The target was an HTH araC/xylS-type domain-containing protein from Eubacteriales.

Target sequence: MRNIQKEFKNLFCDFTDSELEKCYRSRIRILNKTNEDYEPYKDMVKKCQKLIGYEYNPKMADAICEGHMFNEIAKRFFKIVNMSDDLCEVYGIKKR

Starting nanobody, numbered sequentially along the chain: EVQLVESGGGLVQAGGSLRLSCVASGILNPFSAMAWYRQPPGNERDWVATIGVLRIDYADSVKGRFTVSRDNAKNTLYLQMNSLEPEDTATYYCWDHFTNIWGQGTLVTVSS

The two are predicted to dock like this:
Amino acid sequence: MRNIQKEFKNLFCDFTDSELEKCYRSRIRILNKTNEDYEPYKDMVKKCQKLIGYEYNPKMADAICEGHMFNEIAKRFFKIVNMSDDLCEVYGIKKR
Amino acid sequence: EVQLVESGGGLVQAGGSLRLSCVASGILNPFSAMAWYRQPPGNERDWVATIGVLRIDYADSVKGRFTVSRDNAKNTLYLQMNSLEPEDTATYYCWDHFTNIWGQGTLVTVSS
Repeated sequence: MRNIQKEFKNLFCDFTDSELEKCYRSRIRILNKTNEDYEPYKDMVKKCQKLIGYEYNPKMADAICEGHMFNEIAKRFFKIVNMSDDLCEVYGIKKR
Repeated sequence: EVQLVESGGGLVQAGGSLRLSCVASGILNPFSAMAWYRQPPGNERDWVATIGVLRIDYADSVKGRFTVSRDNAKNTLYLQMNSLEPEDTATYYCWDHFTNIWGQGTLVTVSS
């Protein structure tokens, strides 16, 4: 049986830092004159739409996707700064 | 476990305004999408508005009349409803994506 919440939690976990940065830039539409158009953020929105079901509003999928992308960015930053246990639970950061 | 509690519903005449609040009992992830839904009497639950990190979206039927906002310091989601119509009568629910928790709802009745 598929666990939808686990799939959402893992949306960006396997991205390299470079892939995550490119996805972030795709979301905020930074102009890049070198390119062709690999749209990694839009691909992740399509994955979110599939997970929530096509009966749900497509704009919901986008809002969900951006939330998980920003959370992954924040998790990687917050591991550097050694956060409190309460905040680690909020962001989904596992401490040892 | 976090709970969401809506408040601010009531009886209002057409053309009037109400402000709904949805208060979380604990800290919510500020990156989580949150949404308002409503269920008119005898009907299915309909999407009203979504607030994300950079994105705010509204159902066409409420665009220009309703405003969703979020105060992360207070763990509170708001829905400002202006120019209310009888068709806006419903139980209004808030929802948080990361926890997948719904509130219990608050009833809004708009009389003609």

All structures and changes in binding were predicted computationally, and none was measured.

The first mutant was A33->V/L54->K/H97->S. In the binder, A33 lay against target A63 and I64, L54 against target R27 and F70, and H97 against target F8, I64 and H68. Predicted affinity fell sharply. The smaller S97 touched only target I64, forfeiting a hydrogen bond to H68, and CDR2 lost its backbone hydrogen bonds to target E66. Either loss could have contributed.

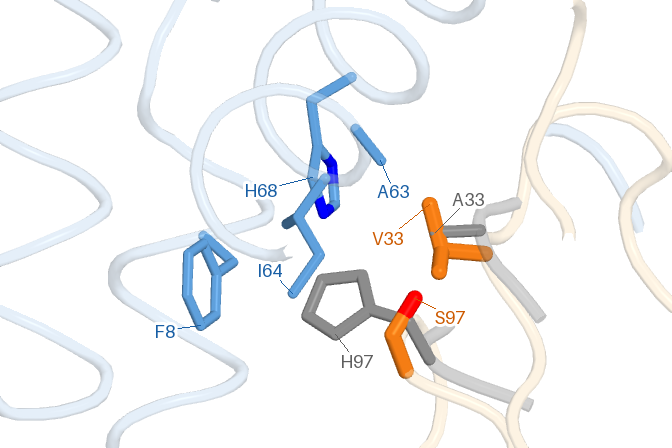
H97->S/A33->V near target F8, A63, I64 and H68, with old side chains gray, new ones orange and target residues blue. Each close-up shows one of several predicted models, with close polar atoms joined by dashes; a bond that most other predictions lack is treated as absent in the text.

N29->L/L54->M again replaced L54, along with a CDR1 asparagine that hydrogen-bonded to target N71 and the V90 backbone. By the model, this mutant was far less likely to bind. It could not be placed reliably, so the cause was uncertain, although a leucine side chain cannot form asparagine's bonds.

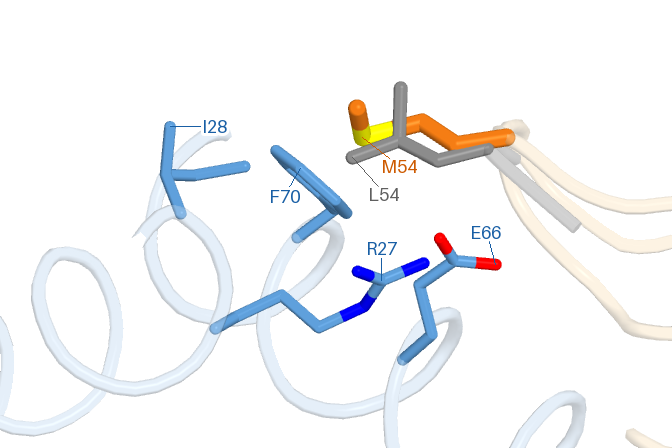
L54->M near target R27, E66 and F70.

F31->L/A33->V/R55->K altered a ring contacting target G67, F70, N71, A74 and Y91, the nearby alanine, and an arginine salt-bridged to target D62. Predicted affinity decreased. K55 kept the bridge but lost a backbone bond to target E66, and L31 no longer reached target G67 or A74, suggesting that leucine underfilled the site.

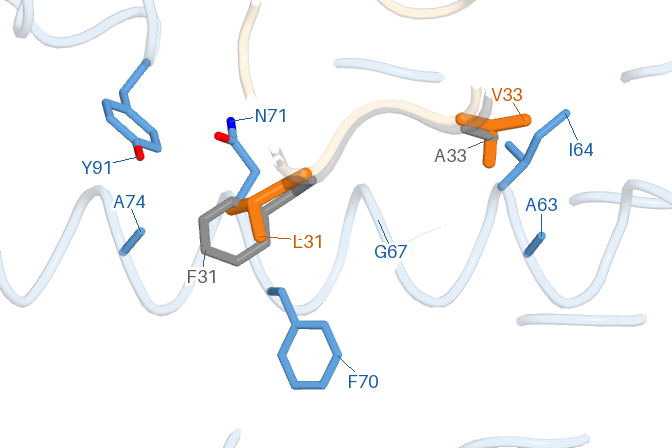
F31->L/A33->V near target A63, G67, F70, A74 and Y91.

L54->R/R55->Y/I56->T changed the CDR2 residues facing target F70 and D62, plus one with no consistent contact. The mutant ranked lower. R54 formed a salt bridge with target E66 but approached the positive target R27, while Y55 merely rested against target D62. Repulsion and lost backbone bonds probably outweighed the new bridge.

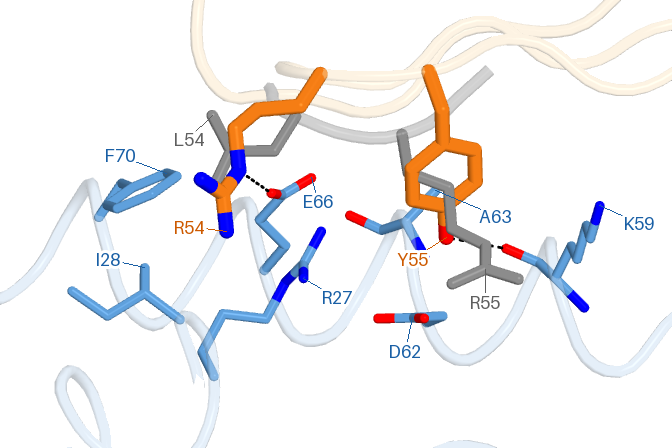
L54->R/R55->Y near target R27, D62, E66 and F70.

G52->S/L54->H replaced a glycine that grazed target A63 and E66, and the leucine beside target F70. The pair was predicted to impair binding. Both new residues hydrogen-bonded to target E66, but binder R55 lost its backbone bond there. Added polar groups may have competed with the loop's backbone for this glutamate.

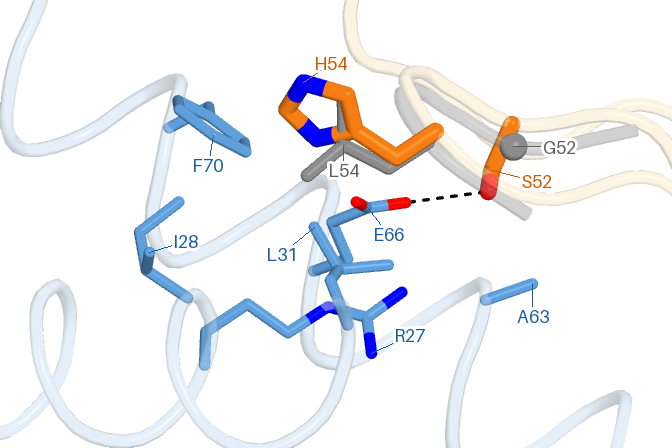
G52->S/L54->H near target L31, A63, E66 and F70.

In CDR1, I27->L/P30->L edited residues resting on target V90 and Y91, respectively. Predicted affinity fell. L27 kept its contact and also reached target D86, whereas L30 hardly met target Y91. The rigid proline may have held the loop against that ring.

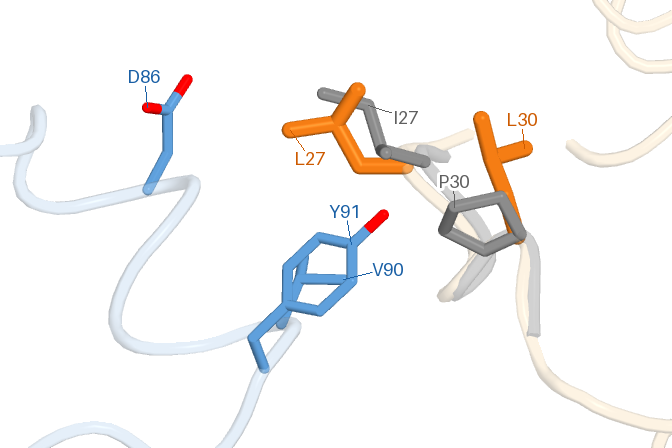
I27->L/P30->L near target D86, V90 and Y91.

A33->Y/G52->A enlarged two small binder residues next to target A63. A large decrease in predicted affinity followed. Y33 additionally reached target M60 and A52 settled against target A63, but framework Y37 and W47 lost contact with target M60 and N57, and V53 lost its bond to target E66. The added bulk probably wedged the surfaces apart.

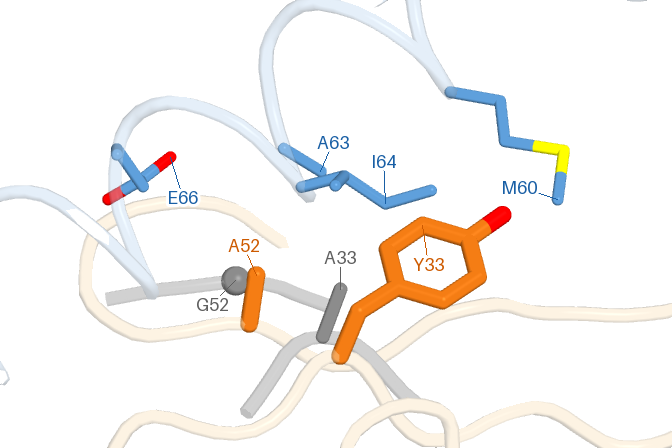
A33->Y/G52->A near target M60, A63, I64 and E66.

L28->V/L54->Y exchanged a leucine that brushed target V90 and the one lying against target R27 and F70. Predicted affinity increased, and this mutant became the parent sequence. V28 remained peripheral, Y54 retained the contact with target F70 and the backbone bond to E66, and binder Y37 gained a hydrogen bond to the target E55 backbone. An aromatic neighbor may suit F70, but neither edit was tested alone.

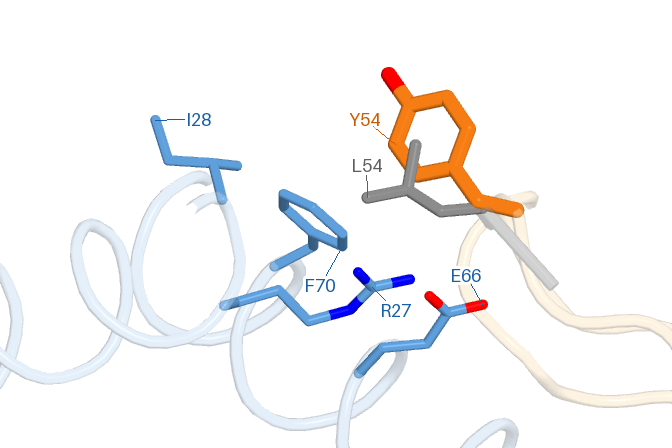
L54->Y near target R27, E66 and F70.

F31->Q/F98->L removed two binder rings, the first set among target G67, F70, N71, A74 and Y91, the second against target H68 and N71. The mutant ranked far lower. Both replacements made only glancing contact, and the nanobody shifted, breaking the bonds from N29 to target N71 and from V53 to target E66. One or both rings probably anchored its orientation.

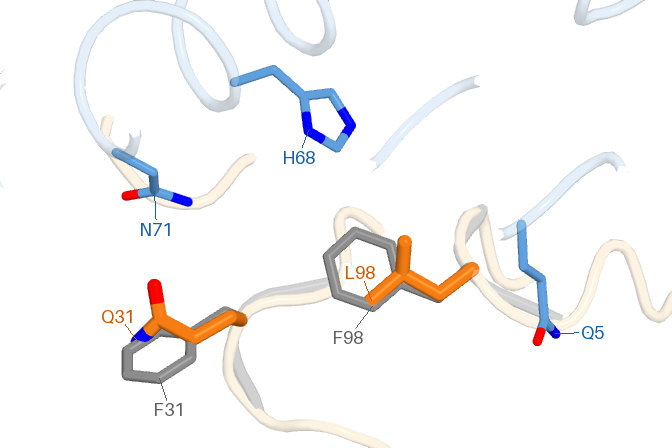
F31->Q/F98->L near target Q5, H68 and N71, with the old binder superimposed on the new pose.

I27->N/R55->P replaced the isoleucine on target V90 and the arginine bonded to target D62 and E66. These edits were predicted to impair binding severely. N27 still touched target V90, and P55 lay against target D62, A63 and E66 without either polar bond. Proline lacks an amide hydrogen, which plausibly explained the missing backbone bond.

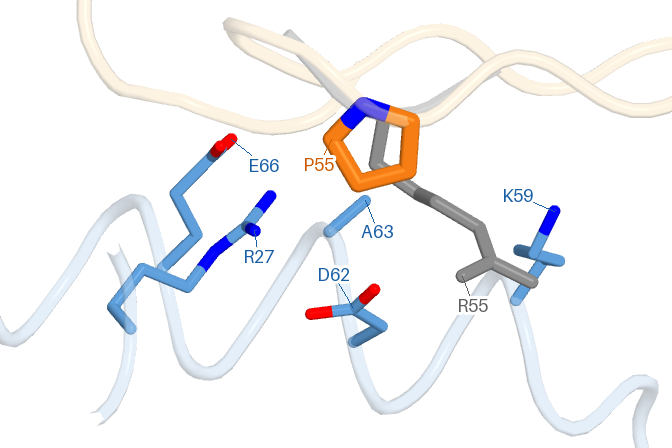
R55->P near target D62, A63 and E66.

Y54->I/D57->L changed the tyrosine on target F70 and an aspartate just within reach of target K59. Predicted affinity fell steeply, and no dependable arrangement emerged to show why. A branched isoleucine might have strained CDR2, or removing an acid near the lysine might have been costly.

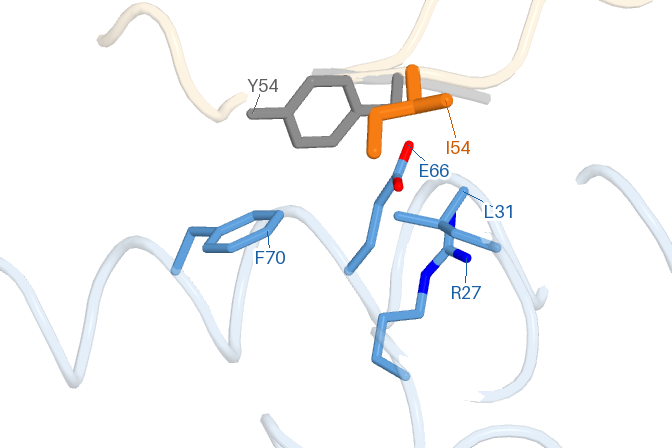
Y54->I near target L31, E66 and F70.

I27->P/R55->S/D57->E revisited the residues facing target V90, D62 and K59, respectively. Predicted affinity rose, and all three edits entered the parent sequence. P27 stayed on target V90, and the longer E57 lay against target K59. S55 traded the salt bridge for a hydrogen bond to target D62 while keeping the backbone bond to E66. The bridge thus appeared dispensable, although the gain could not be assigned to one edit.

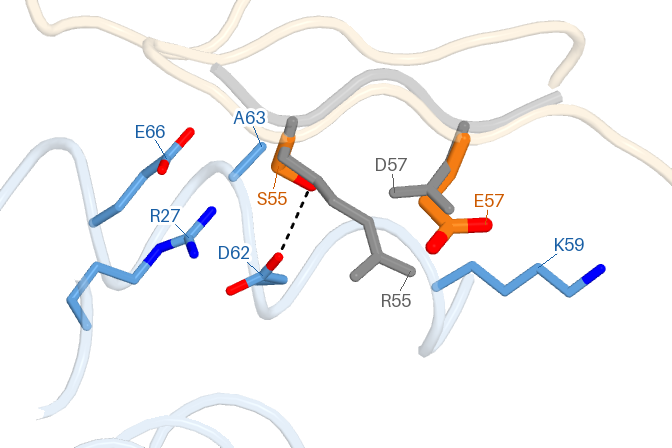
R55->S/D57->E near target K59, D62 and E66.

N29->F/Y54->L replaced the asparagine bonded to target N71 and V90 and reverted the tyrosine, now touching target L31 and F70. The model made binding much less likely. L54 resumed its earlier contacts, but F29 found no stable partner, and binder P30 and F31 both left target Y91. Losing the asparagine probably loosened CDR1.

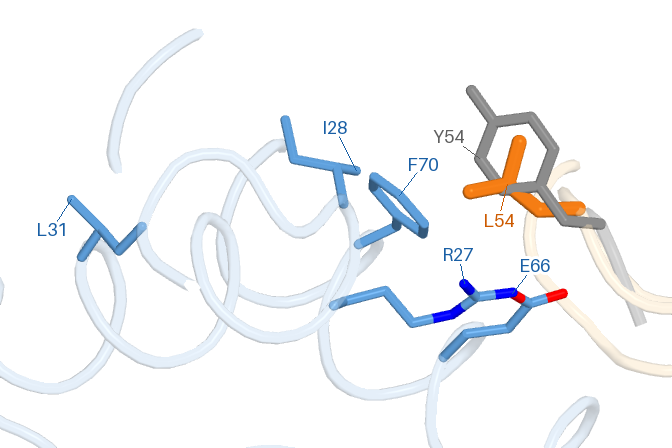
Y54->L near target R27, L31 and F70.

G52->K/Y54->F edited the glycine close to target A63 and E66 and the tyrosine on target L31 and F70. Predicted affinity decreased greatly. The modelled complex was too uncertain to interpret, although crowding by lysine would fit the other mutants that enlarged position 52.

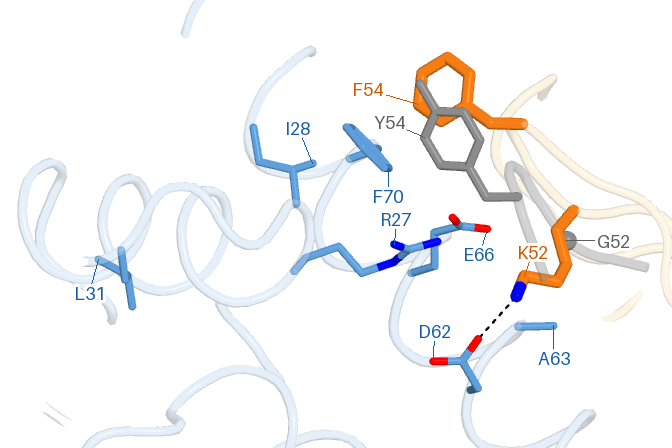
G52->K/Y54->F near target L31, A63, E66 and F70.

Y54->L/S55->Y/F98->K altered that same tyrosine, the serine bonded to target D62, and the ring on target H68 and N71. It ranked far below the parent sequence. L54 exchanged target L31 for R27, Y55 bonded to the target K59 backbone instead of D62, and K98 retained only target H68. Both edited CDR2 residues kept their backbone bonds to target E66, so lost side-chain contacts were the likelier cause.

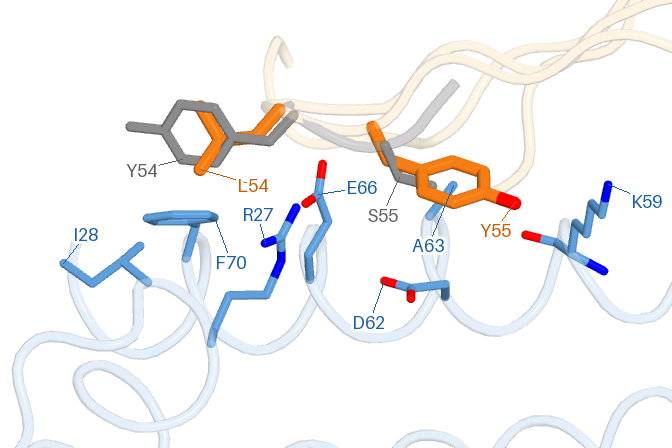
Y54->L/S55->Y near target R27, K59, D62 and F70.

N29->K/S55->N replaced two hydrogen-bonding residues, the partners of target N71 and V90 and of target D62. Predicted affinity fell. Both new residues touched those partners without bonding to them, and binder F31 lost target A74 and Y91. Proximity apparently did not substitute for well-aligned hydrogen bonds.

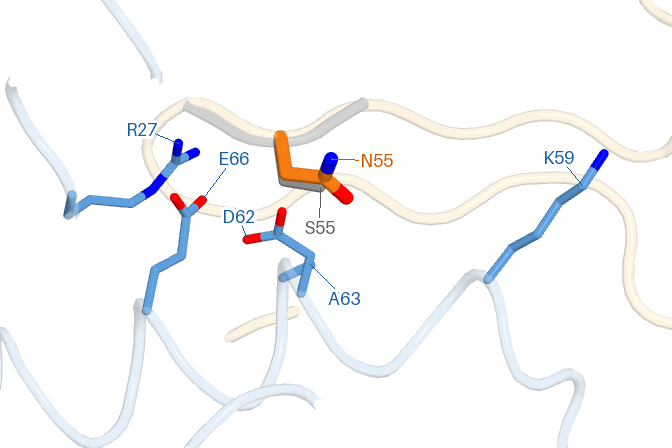
S55->N near target D62, A63 and E66.

The best design carried I27->P/L28->V/L54->Y/R55->S/D57->E. It ranked far higher than the starting nanobody, and its interface was predicted with moderate confidence.

Final sequence: EVQLVESGGGLVQAGGSLRLSCVASGPVNPFSAMAWYRQPPGNERDWVATIGVYSIEYADSVKGRFTVSRDNAKNTLYLQMNSLEPEDTATYYCWDHFTNIWGQGTLVTVSS

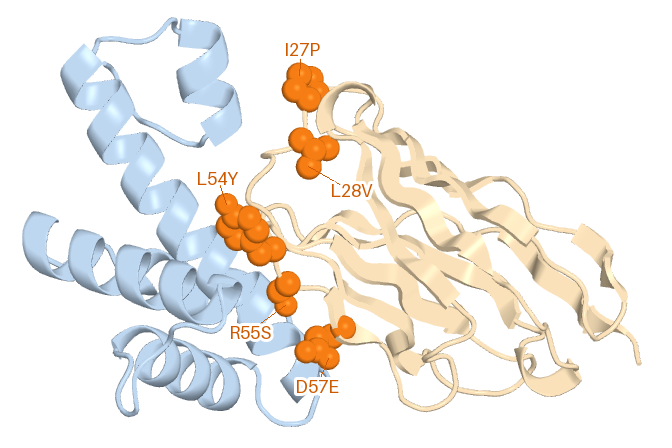
The final complex, with the target pale blue, the binder pale orange and side chains differing from the start as orange spheres.

Because edits always came in groups, preferences at single positions remained inferences. In CDR1, the predictions favored N29 for hydrogen bonds to target N71 and V90, P30 against target Y91, and an aromatic F31 spanning the patch around target F70 and A74. In CDR2, they favored a backbone at positions 53 to 55 bonded to target E66, with tyrosine at 54 against target L31 and F70, a small hydroxyl at 55 for target D62, and glutamate at 57 beside target K59. The best design also kept H97 and F98 around target H68, and binder Y37, W47 and W95 around target M60. The predictions disfavored mutants that enlarged binder A33 or G52, put a positive charge at 54 or proline at 55, replaced N29, or removed the rings at 31, 97 or 98.